Mutations in a nanobody designed against an alpha/beta hydrolase family protein from Corynebacterium oculi

The surface covered by the binder comprised a stretch of beta strand, the helices beside it and the adjoining loops. It was largely acidic, with a hydrophobic patch where strand and helix met. All structures were predicted, and every outcome was computed from the modelled interface rather than measured.

Target sequence: MKALGQDVIAQVEALGGSVHLIGHDYGAQMGYEALNVSPHSFKTATFLAVCHPNIIAQNMKRHPLDAWKLRHVFYFSAGTLAEKRVPANNFAYIDTLWKRWSPQLELPEGYLDRVKAMYRDSWPSPVAQYRNMDLTPLTGKFTVPTLQILGAHDGTTSEHTAEGNADLFAGEYSEVTLDNGAHFTHLDAPDEVADLIVNWLRR

Starting binder, a 116-residue nanobody (VHH): EVQLVESGGGLVQAGGSLGLSCSASGLDLKKSSTGWYRQAPGKQREFVARIYNIDLPNYADTVKGRFTISRDNAKNTVYLQMNSLKPEDTAVYYCSSYPPGKPPYWGQGTLVTVSS

Numbering ran sequentially along each chain, with no antibody scheme. In the starting model, the binder's CDR2 set Tyr52, Ile54 and Leu56 against a target patch that included Val176, Leu196 and Trp200. Arg50, also in CDR2, formed salt bridges with target Asp179 and Glu192, while framework Tyr37 hydrogen-bonded to the same aspartate. CDR3 lay by target Glu159, Glu175 and Thr177. Each step applied one or two mutations to the running best and was compared with it.

Step 1. L56Y, in CDR2, was predicted to be harmful. The binder's Leu56 had rested against Asp195, Leu196 and Asn199 on a target helix, whereas the tyrosine variant could not be docked with confidence. The long, rigid phenol side chain may have been too large for this spot, although no reliable model was available to show a clash. Leucine was retained.

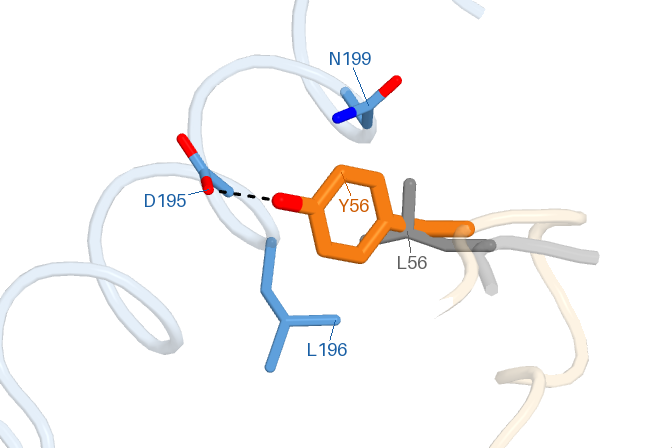
L56Y beside target Asp195, Leu196 and Asn199, with the old side chain in gray, the new one in orange and target residues in blue. Dashes in these pictures mark polar contacts in a single prediction; the text goes by what most predictions agree on, which may be fewer bonds.

Step 2. The CDR1 mutation S33N was also predicted to be harmful. Binder Ser33 had only grazed target Val176, yet with asparagine in its place the binding mode became uncertain. So marginal a contact did not explain the setback, and the starting design remained the running best.

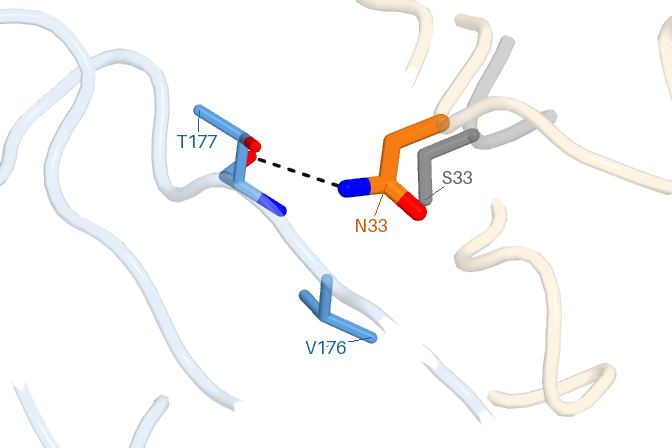
S33N near target Val176 and Thr177.

Step 3. N53D, in CDR2, was predicted to be harmless, leaving the design about level. Binder Asn53 had hydrogen-bonded to the backbone of target Glu175. Aspartate, similar in shape but lacking the amide donor, bonded to target Ser174 instead, and binder Ile54 lost touch with target Leu196. One polar contact appeared to substitute for another, and the mutation was not adopted.

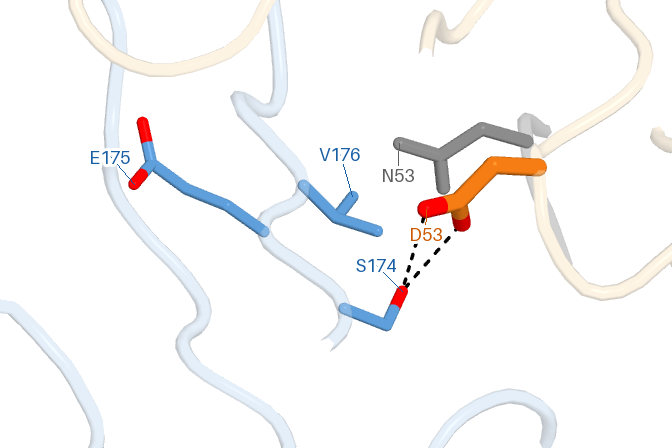
N53D beside target Ser174, Glu175 and Val176.

Step 4. Together, Y52V/Y98T were predicted to be very harmful. In CDR2, Tyr52 had covered target Val176, Leu178 and Leu196 and hydrogen-bonded to Glu192. In CDR3, Tyr98 had leaned on target Thr177 and Asp179. With both rings replaced by short, branched side chains, no dependable complex emerged. Loss of buried surface was a plausible cause, but it could not be apportioned between the two mutations, and both were discarded.

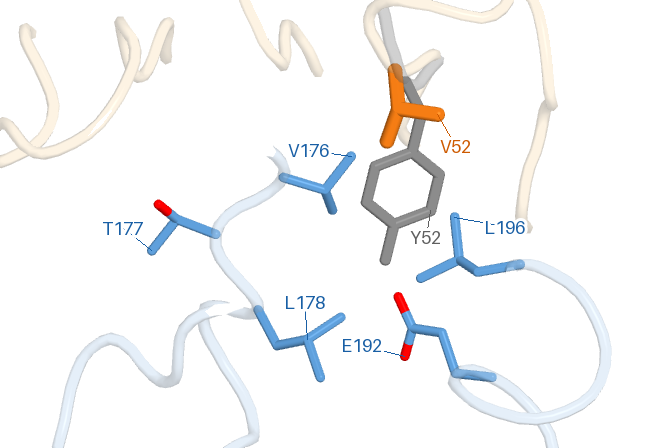
Y52V, with the variant laid onto the earlier design's pose, among target Val176, Leu178, Glu192 and Leu196.

Step 5. S33N/I54F, spanning CDR1 and CDR2, was predicted to be very helpful. Where serine had scarcely reached the target, binder Asn33 hydrogen-bonded to the backbone of Glu175. Binder Ile54 had touched target Leu196, Asn199 and Trp200, and Phe54 now lay against Ser174 and Trp200. Binder Asn53 exchanged its bond to the Glu175 backbone for bonds to target Ser174 and the backbone of Tyr173. Meanwhile, binder Tyr52 lost contact with target Leu178, and binder Leu56 with target Asp195.

A broad aromatic ring probably suited the space beside the tryptophan, while the amides could satisfy backbone groups along the strand. Since S33N alone had been harmful in step 2, the gain evidently depended on I54F, by itself or in partnership with Asn33. The double mutant became the running best.

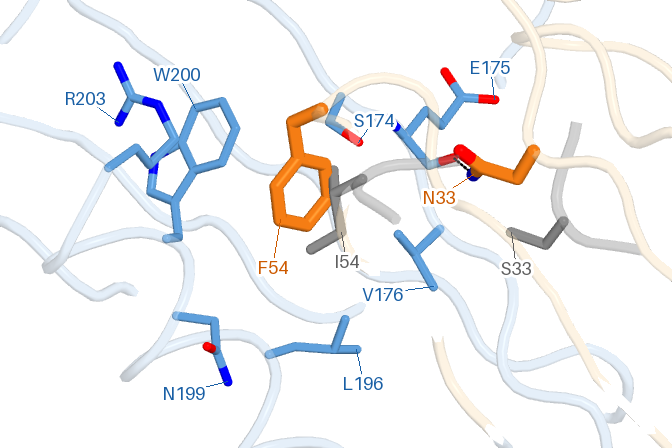
I54F and S33N with target Ser174, Glu175, Val176, Leu196, Asn199 and Trp200.

Step 6. The CDR3 pair G101V/K102R was predicted to be strongly harmful. The backbone of binder Gly101 had hydrogen-bonded to target Glu175, while Lys102 had only brushed target Glu159. The variant had no well-defined position on the target. Glycine allows close approach and backbone angles that valine disfavors, which may have mattered more than the conservative exchange of lysine for arginine. The two effects were not separated, and neither mutation was kept.

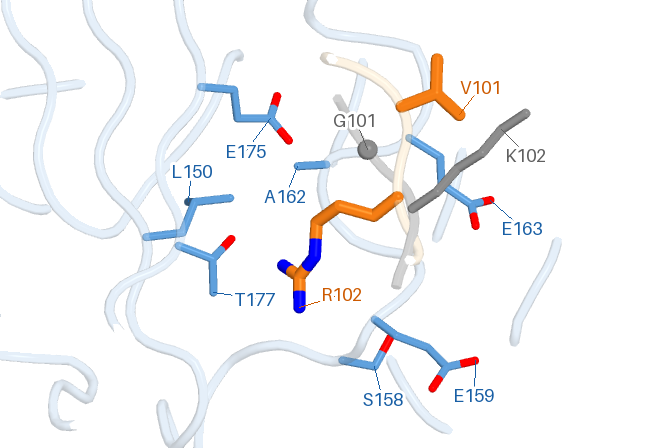
K102R and G101V near target Glu159, Ala162, Glu163 and Glu175.

Step 7. L56H, in CDR2, was predicted to be helpful. By this stage the binder's Leu56 was resting on target Asn199 alone. Histidine preserved that contact and added hydrogen bonds to both Asp195 and Asn199, and binder Phe54 also came to touch Asn199. A compact ring able to donate and accept hydrogen bonds seemed a better match for this polar part of the helix than leucine. It was also smaller than the tyrosine of step 1, though that had been tried in a different background. His56 was carried forward.

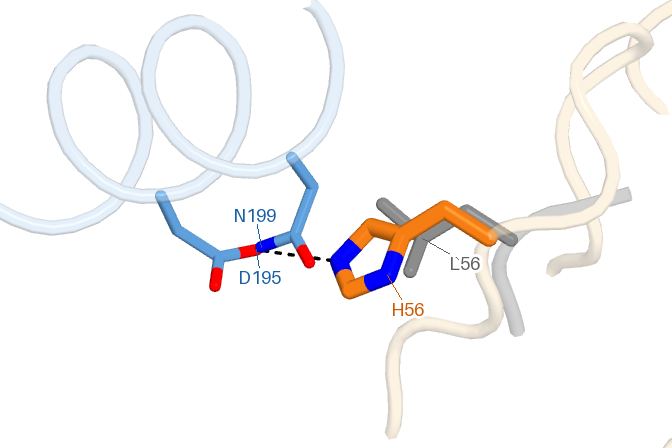
L56H beside target Asp195 and Asn199.

Step 8. For F54L/Y98D, the predicted effect was very harmful. Binder Phe54 had been in contact with target Ser174, Asn199 and Trp200, while Tyr98 now made only glancing contact with target Asp179. The variant could not be placed reliably. It had lost an aromatic ring in CDR2 and gained a negative charge in CDR3 near a target carboxylate. Either might have been responsible, and the running best was unchanged.

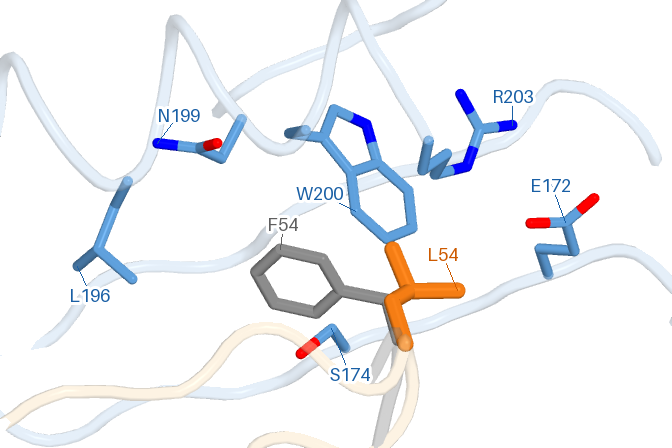
F54L, with the variant laid onto the earlier design's pose, near target Ser174, Leu196, Asn199 and Trp200.

Step 9. On its own, Y98R in CDR3 was predicted to be helpful. In place of the tyrosine's faint contact with target Asp179, the arginine lay against target Thr177. Its long side chain may have fitted the strand more closely, and its positive charge may have complemented the acidic surroundings, although this model showed no salt bridge from it. Arg98 joined the running best.

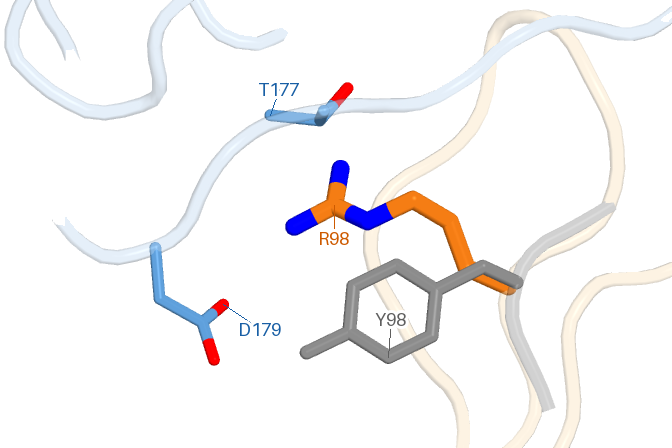
Y98R beside target Thr177 and Asp179.

Step 10. F54L, this time alone, was predicted to be very harmful. Binder Phe54 had spanned target Ser174, Leu196, Asn199 and Trp200, but leucine reached only Ser174 and Trp200. Binder His56 also lost its hydrogen bond to target Asp195, and a bond gained between binder Tyr52 and target Glu192 did not compensate. Hydrophobicity alone thus seemed insufficient, with the size and flatness of the ring probably needed to fill the site. This mutation could have accounted for the result of step 8 without any contribution from Y98D. Phenylalanine stayed.

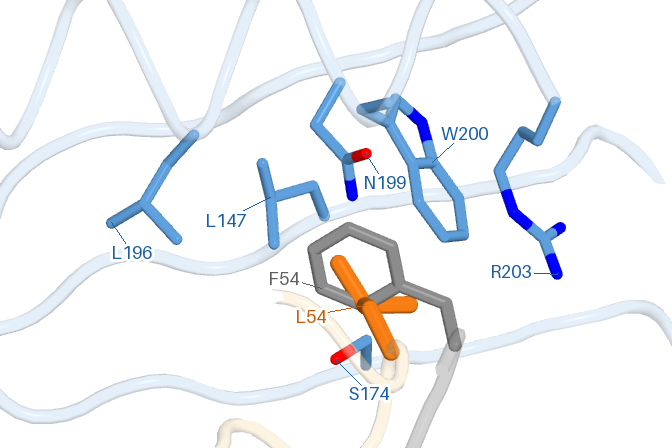
F54L among target Ser174, Leu196, Asn199 and Trp200.

Step 11. R50T/G101Y was predicted to be severely harmful. It removed the CDR2 arginine that formed a salt bridge with target Asp179, and put a bulky ring on the CDR3 residue whose backbone bonded to target Glu175. No credible docked arrangement resulted. Lost charge pairing and a distorted loop were both possible explanations, and the pair was rejected.

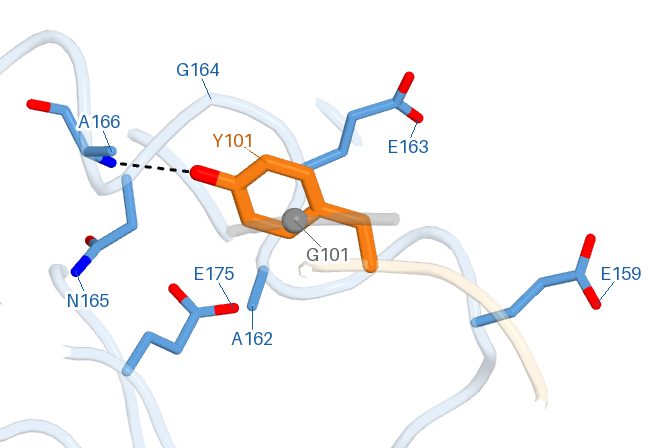
G101Y near target Glu159, Ala162, Glu163, Ala166 and Glu175.

Step 12. A strongly harmful effect was likewise predicted for N53T/G101Y. Binder Thr53 only skimmed the strand, without the hydrogen bonds that Asn53 had made to target Ser174 and the Tyr173 backbone. Binder Tyr101 lay against target Leu150, Glu159 and Ala162, but the backbone bond to Glu175 was gone and the nanobody had shifted. Binder Asn33 lost its own bond to Glu175, and CDR3 Pro100 and Pro103 left target Ala166 and Glu159, respectively.

New contacts, including a salt bridge from binder Arg98 to target Asp179, did not offset these losses. The tyrosine may have levered the binder out of register with the strand, but its effect could not be separated from that of N53T. Neither was retained.

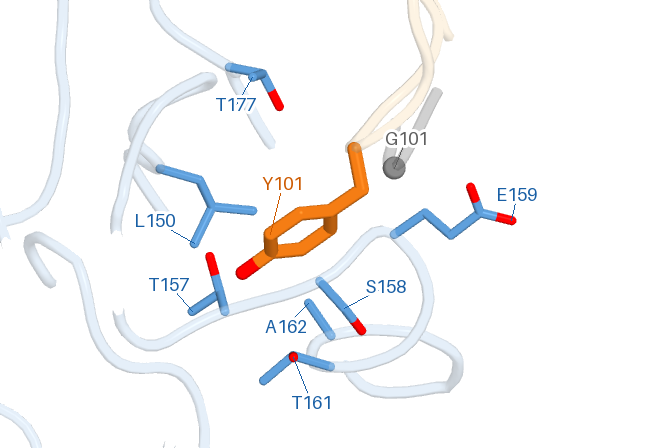
G101Y, with the old binder laid onto the new pose, near target Leu150, Glu159 and Ala162.

Step 13. N33T, in CDR1, was predicted to be harmless, with no clear change either way. Threonine gave up the asparagine's hydrogen bond to the backbone of target Glu175 and only lightly touched Glu175 and Val176, while binder Tyr52 gained a bond to target Glu192. The bond from position 33 therefore appeared dispensable, which further suggested that Phe54 had supplied much of the gain in step 5. The running best kept Asn33.

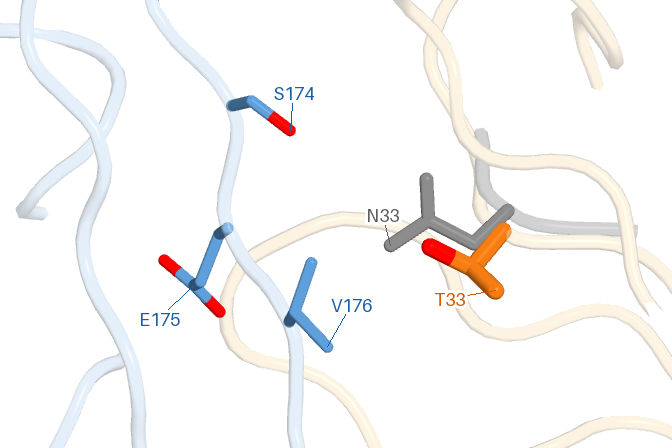
N33T beside target Ser174, Glu175 and Val176.

Step 14. F54T, in CDR2, was predicted to be very harmful. The small, polar threonine still touched target Trp200 but abandoned Ser174, Leu196 and Asn199. A salt bridge between binder Lys102 and target Glu163 appeared, as did the bond from binder Tyr52 to target Glu192, without rescuing the design. As with leucine, the side chain probably left too much of the site unfilled, and the mutation was dropped.

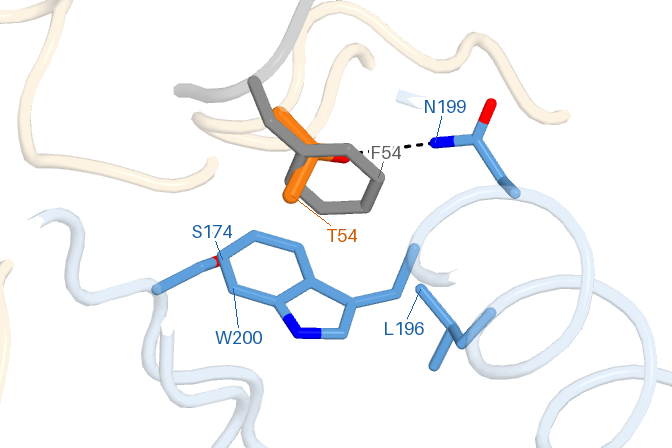
F54T among target Ser174, Leu196, Asn199 and Trp200.

Step 15. The CDR2 mutation Y52I was predicted to be harmful. Binder Tyr52 had bridged target Val176 on the strand and Leu196 on the helix, whereas isoleucine reached only the valine. Binder His56 also lost its hydrogen bond to target Asn199. A shorter, branched side chain apparently could not span the gap, which was consistent with the double mutant containing valine in step 4. Tyrosine was retained.

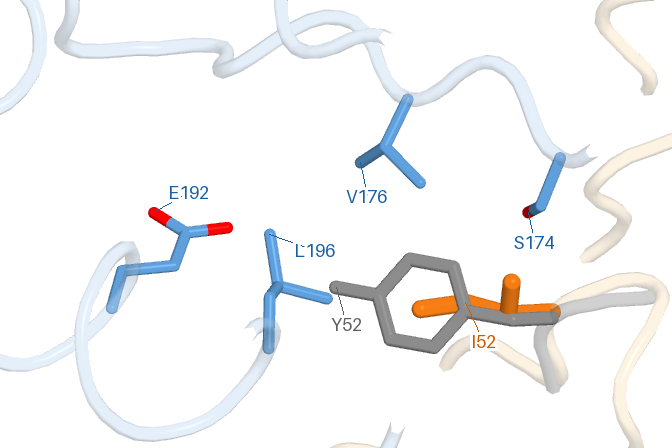
Y52I near target Ser174, Val176, Glu192 and Leu196.

The best design overall was that of step 9, carrying S33N/I54F/L56H/Y98R. It had a confidently modelled interface and was predicted to be a large improvement on the start.

Final sequence: EVQLVESGGGLVQAGGSLGLSCSASGLDLKKSNTGWYRQAPGKQREFVARIYNFDHPNYADTVKGRFTISRDNAKNTVYLQMNSLKPEDTAVYYCSSRPPGKPPYWGQGTLVTVSS

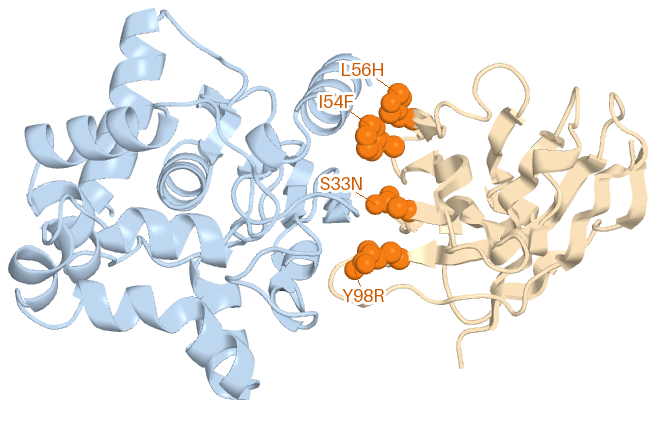
The whole final complex, with the target in pale blue, the binder in pale orange and the side chains that differ from the start as orange spheres.

For this target, the predictions favored aromatic bulk in CDR2, bordered by polar contacts. The clearest preference was for phenylalanine at binder position 54, against target Leu196, Asn199 and Trp200, followed by tyrosine at 52 across target Val176 and Leu196. Histidine at binder position 56 suited target Asp195 and Asn199, and arginine at 98 suited the acidic region around target Thr177. Along the target strand there was more latitude, with asparagine or aspartate tolerated at binder position 53, and asparagine or threonine at 33 once Phe54 was present.

The predictions disfavored smaller side chains at binder positions 52 and 54 and, in the starting background, tyrosine at 56 or asparagine alone at 33. They also favored keeping binder Arg50 paired with target Asp179 and binder Gly101 close to target Glu175, although those two positions were altered only in double mutants. Salt bridges and hydrogen bonds gained elsewhere did not make up for poorer modelled packing in the hydrophobic patch.